Antibody variants against a nucleoside-diphosphate kinase

The target is nucleoside-diphosphate kinase from Devosiaceae.

Target sequence: MSDLPQFVMTDRDYAILRGIAMARPSGERGYFDLLRHKLVQADIVESDQIDPGVVTMNSQVRYRVGDGRWLEHKLVLGAAREIIGQTVSLRSLYGLALLGMRDEQEFTYDAELGPVTVSSVLYQPEADAEIVDYGRARMWRGQ

Starting antibody Fv: VH: QVQLVQSGAEVKKPGSSVKVSCKASGGTFTDSSMHWVRQAPGQGLEWIGRIDPEDGETNYNQKFKGRATITADKSTSTAYMELSSLRSEDTAVYYCARFLIDDYEVVMYWGQGTLVTVSS VL: QIQLTQSPSSLSASVGDRVTITCSASSSVDLLYWYQQKPGKAPKAWIYYAKYLQSGVPSRFSGSGSGTDYTLTISSLQPEDFATYYCQQLDLEPSTFGGGTKVEIK

In silico complex, binder last:
Amino acid sequence: MSDLPQFVMTDRDYAILRGIAMARPSGERGYFDLLRHKLVQADIVESDQIDPGVVTMNSQVRYRVGDGRWLEHKLVLGAAREIIGQTVSLRSLYGLALLGMRDEQEFTYDAELGPVTVSSVLYQPEADAEIVDYGRARMWRGQ
Amino acid sequence: QVQLVQSGAEVKKPGSSVKVSCKASGGTFTDSSMHWVRQAPGQGLEWIGRIDPEDGETNYNQKFKGRATITADKSTSTAYMELSSLRSEDTAVYYCARFLIDDYEVVMYWGQGTLVTVSS
Amino acid sequence: QIQLTQSPSSLSASVGDRVTITCSASSSVDLLYWYQQKPGKAPKAWIYYAKYLQSGVPSRFSGSGSGTDYTLTISSLQPEDFATYYCQQLDLEPSTFGGGTKVEIK
């Protein structure tokens, strides 16, 4: 029925978004509007059913904002809103935009939020923490 | 480290008011709502209300019918709950609690509690 | 408002027993929390969003359920687990708690 983008997220990540909404029932206009949009629009799946190409909490994601440079960050729930040690926070507008996007997807929420483009999900915890960067080795975890 | 420290125990007469304080330390005071919950002796937990300390927005359990007033002072990172027209059934331990988002968790942290005794 | 009914209200069990506590909601909820409370102490966050353990909670605890029916399970009861357990919903204000389940040593 809706032409809006479909986001997919785990029940765990969805519950985190509900918790953020309860923690700050009136937030910054752009952030709160996007949060509400994702709470309404997301397709919720169990953690073992989520496509490996979907951005989940603690995924390592290659992405960009607008026509900026490509970034490789871990999506985290930390308290800080700034980028720390190659991380992007779910509490930031762009961190919120990333959650539930899939690889090769572009998303533009409104005129003030430039497009966010996901190139790839480099690591997804639900797919297995030891595999993302060791996939080329194929042998075992210690490498 | 997150910590909520409440004011000390109080003994009050029926018809009077009490104001309990809750000082937050660790984390950012305005990042989450402050909730107030009470527990009468031998009883379960009862939600009183909450405040968003960033803009002062509140919501209350209607059971308290305007007797409860929750406020926050950003400059001191302190929330207050005032309960007026006290009755003996208001005797309880009063808790402040707040949700924090820390790493992978949304956690509700609780103050140590403040015993308010209402007796003649 | 959403009522939460916990069952049983109390139970006696031995160390090593499997213990199951239920929480039934009068309407569907998503934001269901569990707390542990020991006498004279504030409640402690135990399980959030029905099934996720708070940091520091032993793995013998688990939570499950959806909609209106939720459970907390202790797979092998330990001496430090004797406490009262409460469920809470945050889906609708006023937030509400279950009546509690007191777990006592046999």

All structures and outcomes described here are computed predictions, not laboratory measurements.

The first design combines heavy-chain Y104W in CDR-H3 with light-chain K51H in CDR-L2, numbering each chain sequentially. The starting antibody has no reliable placement on the target, so its contacts are unknown. Predicted affinity decreases. The variant cannot be placed either, leaving the loss unexplained.

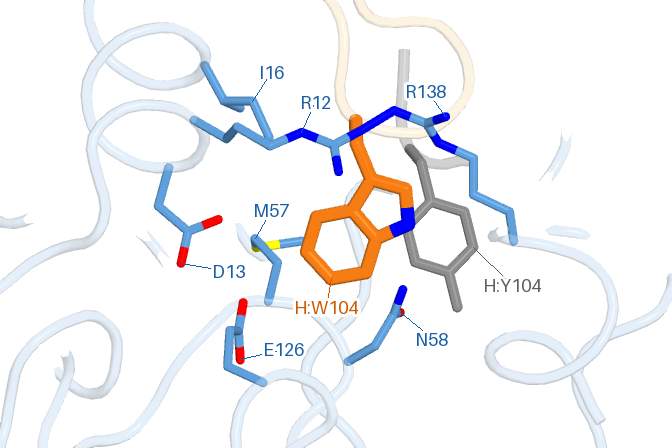
Heavy-chain Y104W near target Arg12, Asp13 and Met57, with the old side chain gray, the new one orange and target residues blue. In every panel, a dashed line is a polar contact in that particular model; the description keeps to bonds found in a majority of the models.

Light-chain Y52N, again made from the start, trades a CDR-L2 aromatic ring for a small amide. Predicted binding is reduced. Lost packing surface could be responsible, but there is no dependable pose to confirm it.

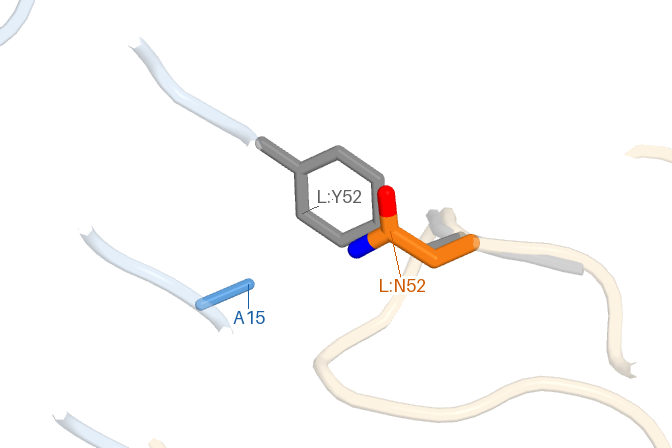
Light-chain Y52N beside target Ala15, with the old binder laid onto the new pose.

Heavy-chain S33M and Y104L put aliphatic side chains in place of hydroxyl-bearing ones in CDR-H1 and CDR-H3. The pair is predicted to weaken binding. The complex remains uncertain, and neither substitution can be singled out.

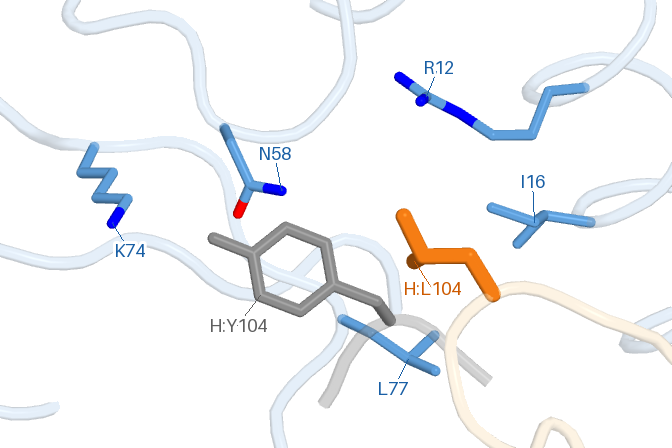
Heavy-chain Y104L near target Arg12, Ile16 and Asn58.

Heavy-chain I101S makes a CDR-H3 position small and polar, while light-chain D30I makes an acidic CDR-L1 position hydrophobic. Predicted affinity falls. No trustworthy contacts are available to explain why, and the start remains the incumbent.

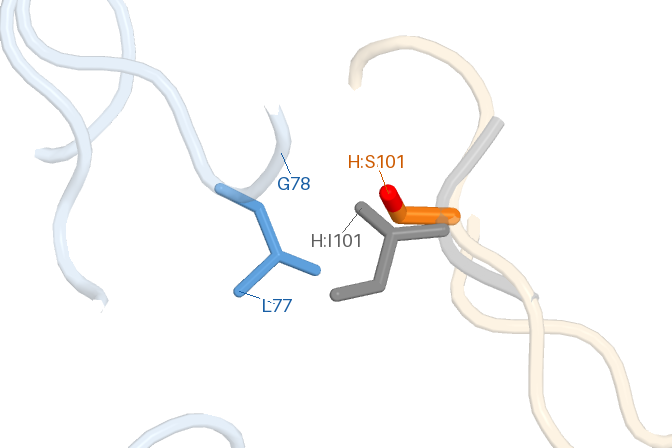
Heavy-chain I101S near target Leu77 and Gly78, with the old binder laid onto the new pose.

Heavy-chain I101V shortens the same isoleucine by one carbon. Predicted affinity rises, and this design becomes the incumbent. The complex is now well defined: heavy-chain Val101 rests against target Ile16, Gly19, Ile20 and Leu77, and its backbone hydrogen-bonds to target Arg91. This hydrophobic patch, mostly on a helix, probably has room for valine but little more.

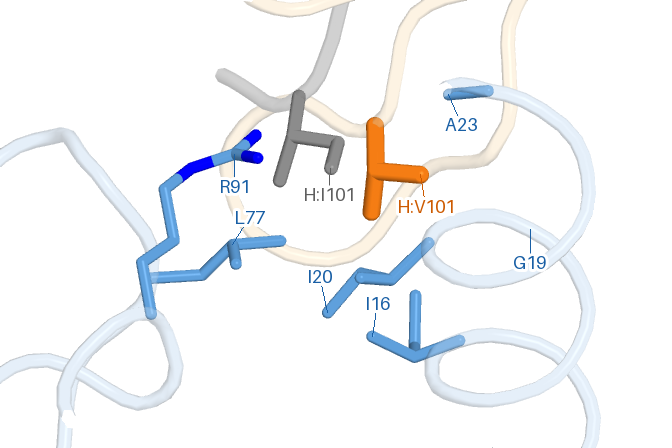
Heavy-chain I101V among target Ile16, Gly19, Ile20 and Leu77.

Heavy-chain F99L and D102E both alter CDR-H3, where the phenylalanine lies against target Gly19, Met22 and Ala23 and the aspartate has no persistent partner. Predicted binding is greatly improved, and both substitutions are carried forward. The leucine touches only target Met22, and the glutamate makes no lasting contact. A smaller side chain might let the loop settle better, but the contacts do not explain the gain or show which substitution supplies it.

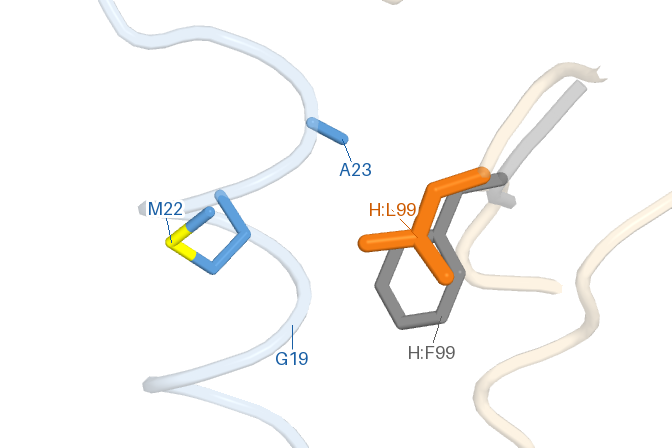
Heavy-chain F99L beside target Gly19, Met22 and Ala23.

The next design pairs heavy-chain Y104W with light-chain Y52E. Heavy-chain Tyr104 lies against target Arg12, Ile16 and Met57, and hydrogen-bonds to target Asp13 and, through its own backbone, Arg12. Light-chain Tyr52 touches target Asp11 and Arg12, hydrogen-bonding to the former and to the backbone of the latter. Predicted affinity falls sharply. No reliable pose survives; a new negative charge beside target Asp11 is a plausible cause, though the tryptophan may contribute.

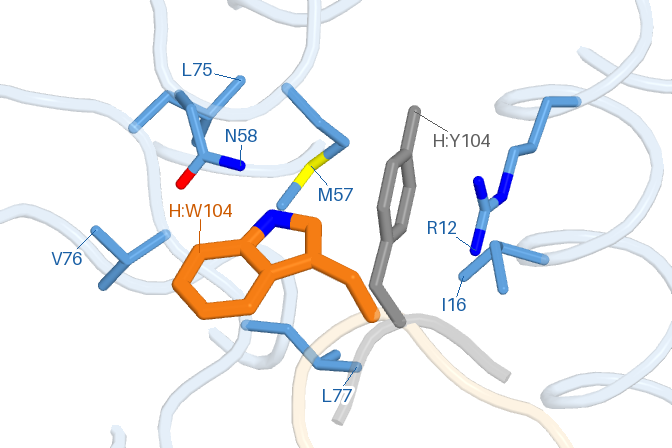
Heavy-chain Y104W near target Arg12, Ile16 and Met57, with the variant laid onto the incumbent's pose.

Heavy-chain Y104F removes only the hydroxyl from the tyrosine that bonds to target Asp13. This is predicted to be severely damaging. The phenylalanine keeps the backbone bond to target Arg12 and touches target Met57 and Asn58, but loses the Asp13 bond and the packing against Arg12 and Ile16. A hydrogen-bond donor appears to hold the ring in place.

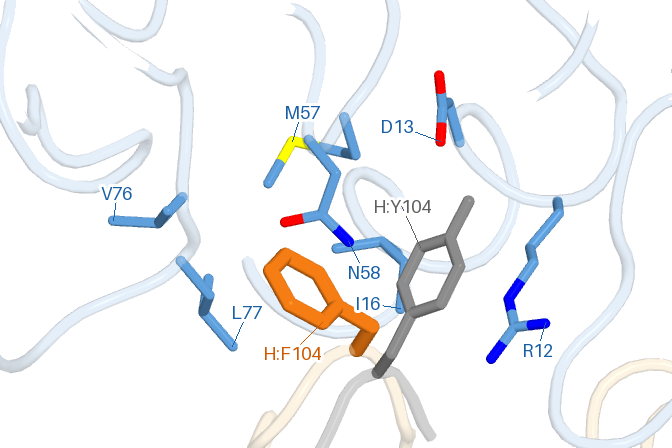
Heavy-chain Y104F among target Arg12, Asp13, Met57 and Asn58.

Heavy-chain D31I changes a CDR-H1 residue that only grazes target Ala23 and Arg24, and light-chain L31F changes a CDR-L1 residue resting on target Arg18 and Met22. Predicted affinity increases greatly, making this the incumbent. The isoleucine stays peripheral, while the phenylalanine keeps the leucine's contacts and also reaches target Ala15. Light-chain Leu90 now meets target Met22 as well. Fuller coverage of the helix is a likely reason, although neither substitution is tested alone.

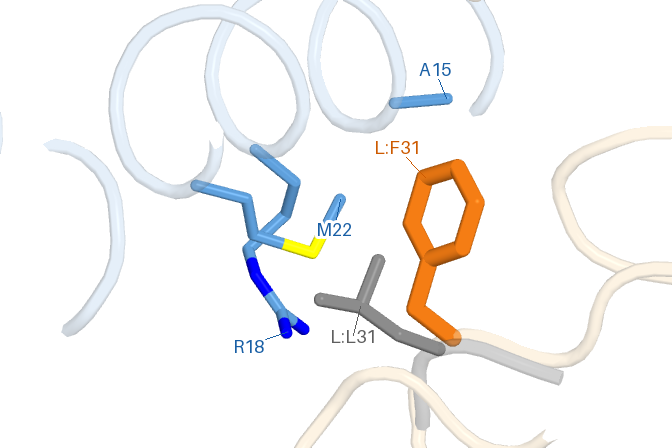
Light-chain L31F beside target Ala15, Arg18 and Met22.

Heavy-chain V101E puts a carboxylate where valine contacts target Ile16, Gly19, Ile20, Leu77 and Arg91. Predicted binding is strongly reduced. The glutamate keeps these contacts and adds a salt bridge to target Arg91 and a hydrogen bond to the Ile20 backbone. Heavy-chain Ile31 gains packing against target Arg91, while heavy-chain Val106 loses target Gly19. The new bonds probably cannot repay the cost of stripping water from a charge in a hydrophobic site.

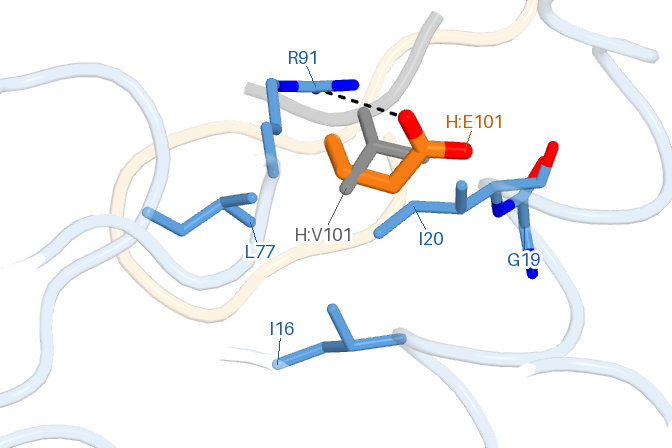
Heavy-chain V101E among target Ile16, Ile20, Leu77 and Arg91.

Light-chain K51N and Y52D replace a lysine that forms salt bridges with target Asp11 and Glu46 and the tyrosine lying against target Asp11 and Arg12. Together they are predicted to weaken binding substantially. The antibody can no longer be placed with confidence. Removing a positive charge and adding a negative one probably sets CDR-L2 against this acidic patch.

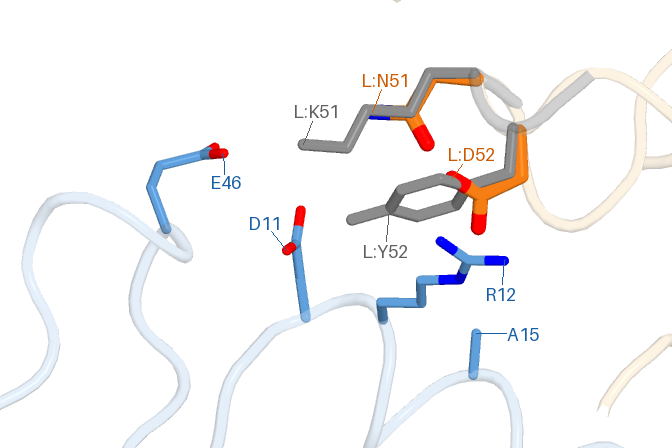
Light-chain K51N and Y52D near target Asp11, Arg12 and Glu46, with the variant laid onto the incumbent's pose.

Heavy-chain S33I and V101M enlarge the serine that hydrogen-bonds to the backbone of target Ala23 and the valine in the hydrophobic patch. Predicted affinity decreases steeply. The isoleucine retains the backbone-to-backbone bond and touches target Pro25, but the serine's side-chain bond is gone. The methionine reaches target Ala23 instead of Ile16, and heavy-chain Tyr104 also loses target Ile16. The missing hydroxyl, a displaced CDR-H3, or both could be responsible.

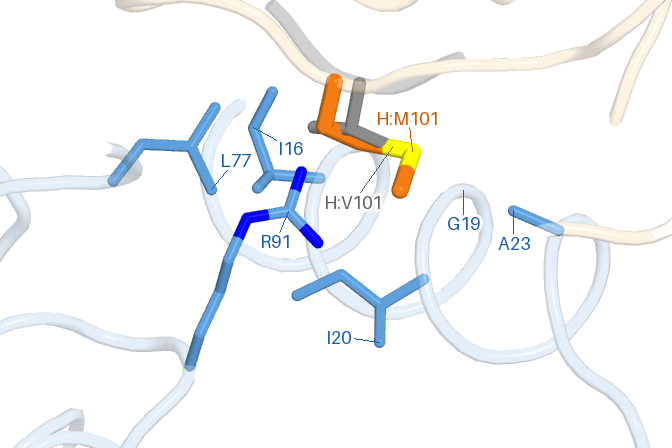
Heavy-chain V101M among target Ile16, Ile20, Ala23 and Leu77.

Heavy-chain R50W replaces a CDR-H2 arginine that merely brushes target Pro25, and heavy-chain Y104W again replaces the partner of target Asp13. Predicted affinity falls. Heavy-chain Trp50 and Ser33 now lie against target Pro25, and heavy-chain Trp104 reproduces the tyrosine's contacts, including the Asp13 bond. Light-chain Tyr52 loses its packing against target Asp11, but otherwise the contacts offer little explanation.

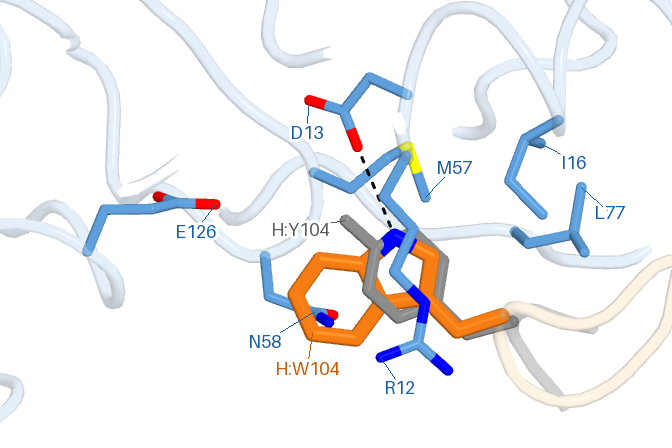
Heavy-chain Y104W among target Arg12, Asp13, Ile16 and Met57.

Light-chain D30M and F31E move the acidic group of CDR-L1 along by one position. The aspartate touches target Tyr14 and Arg18, forming a hydrogen bond and a salt bridge respectively, and the phenylalanine covers target Ala15, Arg18 and Met22. The combination is predicted to be damaging. The methionine touches only target Tyr14, and the glutamate takes over the salt bridge but leaves target Ala15 and Met22. Light-chain Leu90 also loses target Met22. Preserving the charge pair apparently does not make up for the lost packing and hydrogen bond.

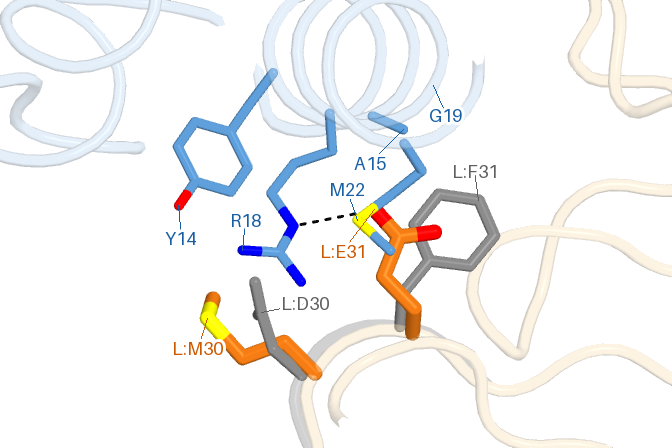
Light-chain D30M and F31E beside target Tyr14, Ala15, Arg18 and Met22.

Light-chain A50S adds a hydroxyl at a CDR-L2 position with no lasting target contact, while light-chain Y52F removes one from the tyrosine bonded to target Asp11 and Arg12. Predicted binding is essentially unchanged, and the incumbent stays. The serine finds no steady partner. The phenylalanine loses the hydrogen bonds but rests against target Asp11, Arg12 and Ala15, and light-chain Lys51 gains packing against target Asp11. Here the ring seems to matter more than its hydroxyl.

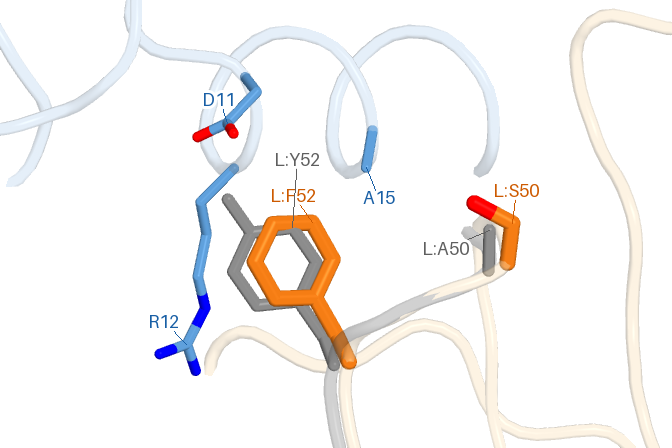
Light-chain A50S and Y52F near target Asp11, Arg12 and Ala15.

Heavy-chain V101F introduces an aromatic ring where valine meets target Ile16, Gly19, Ile20 and Leu77. Predicted affinity falls sharply. The pose becomes uncertain, suggesting that the ring is too bulky for the site despite being hydrophobic.

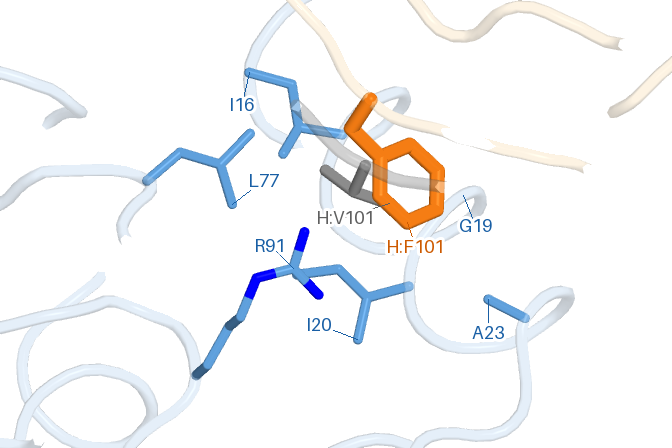
Heavy-chain V101F near target Ile16, Gly19, Ile20 and Leu77, with the variant laid onto the incumbent's pose.

The best design overall carries heavy-chain D31I, F99L, I101V and D102E with light-chain L31F, and its predicted binding is greatly improved over the start.

Final sequence: VH: QVQLVQSGAEVKKPGSSVKVSCKASGGTFTISSMHWVRQAPGQGLEWIGRIDPEDGETNYNQKFKGRATITADKSTSTAYMELSSLRSEDTAVYYCARLLVEDYEVVMYWGQGTLVTVSS VL: QIQLTQSPSSLSASVGDRVTITCSASSSVDFLYWYQQKPGKAPKAWIYYAKYLQSGVPSRFSGSGSGTDYTLTISSLQPEDFATYYCQQLDLEPSTFGGGTKVEIK

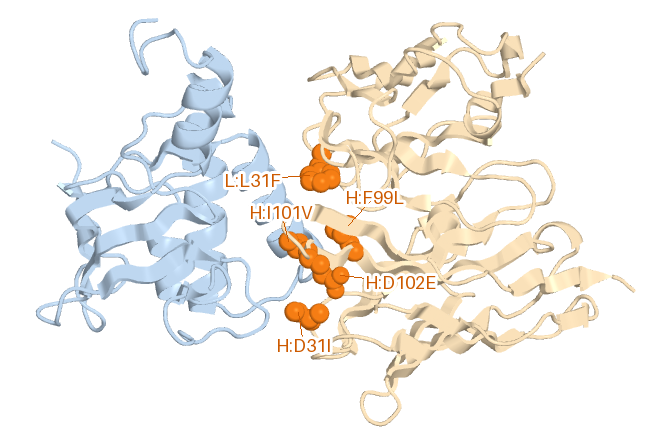
The whole final complex, with the target pale blue, the binder pale orange and side chains that differ from the start as orange spheres.

The predictions favor a binder that covers the target's helical stretch from Asp11 to Ala23 with closely fitted side chains. In the heavy chain, this means a compact hydrophobic valine at 101 and a tyrosine at 104 able to hydrogen-bond to target Asp13. Heavy-chain Leu99 against target Met22 and heavy-chain Ser33 bonded to the target Ala23 backbone also belong to the preferred interface, though the evidence for them comes from paired substitutions. In the light chain, the favored arrangement has Phe31 across the helix, an aromatic ring at 52, and complementary charges: Asp30 and Asp91 facing target Arg18, and Lys51 facing target Asp11 and Glu46.

The predictions disfavor extra bulk or a negative charge at heavy-chain 101, loss of the donor at heavy-chain 104, and designs that put acidic residues in place of the rings at light-chain 31 and 52. Tryptophan at heavy-chain 104 can keep the tyrosine's contacts, yet every design containing it has lower predicted affinity. On this surface, a suitable size and polarity appear to count for more than additional contacts.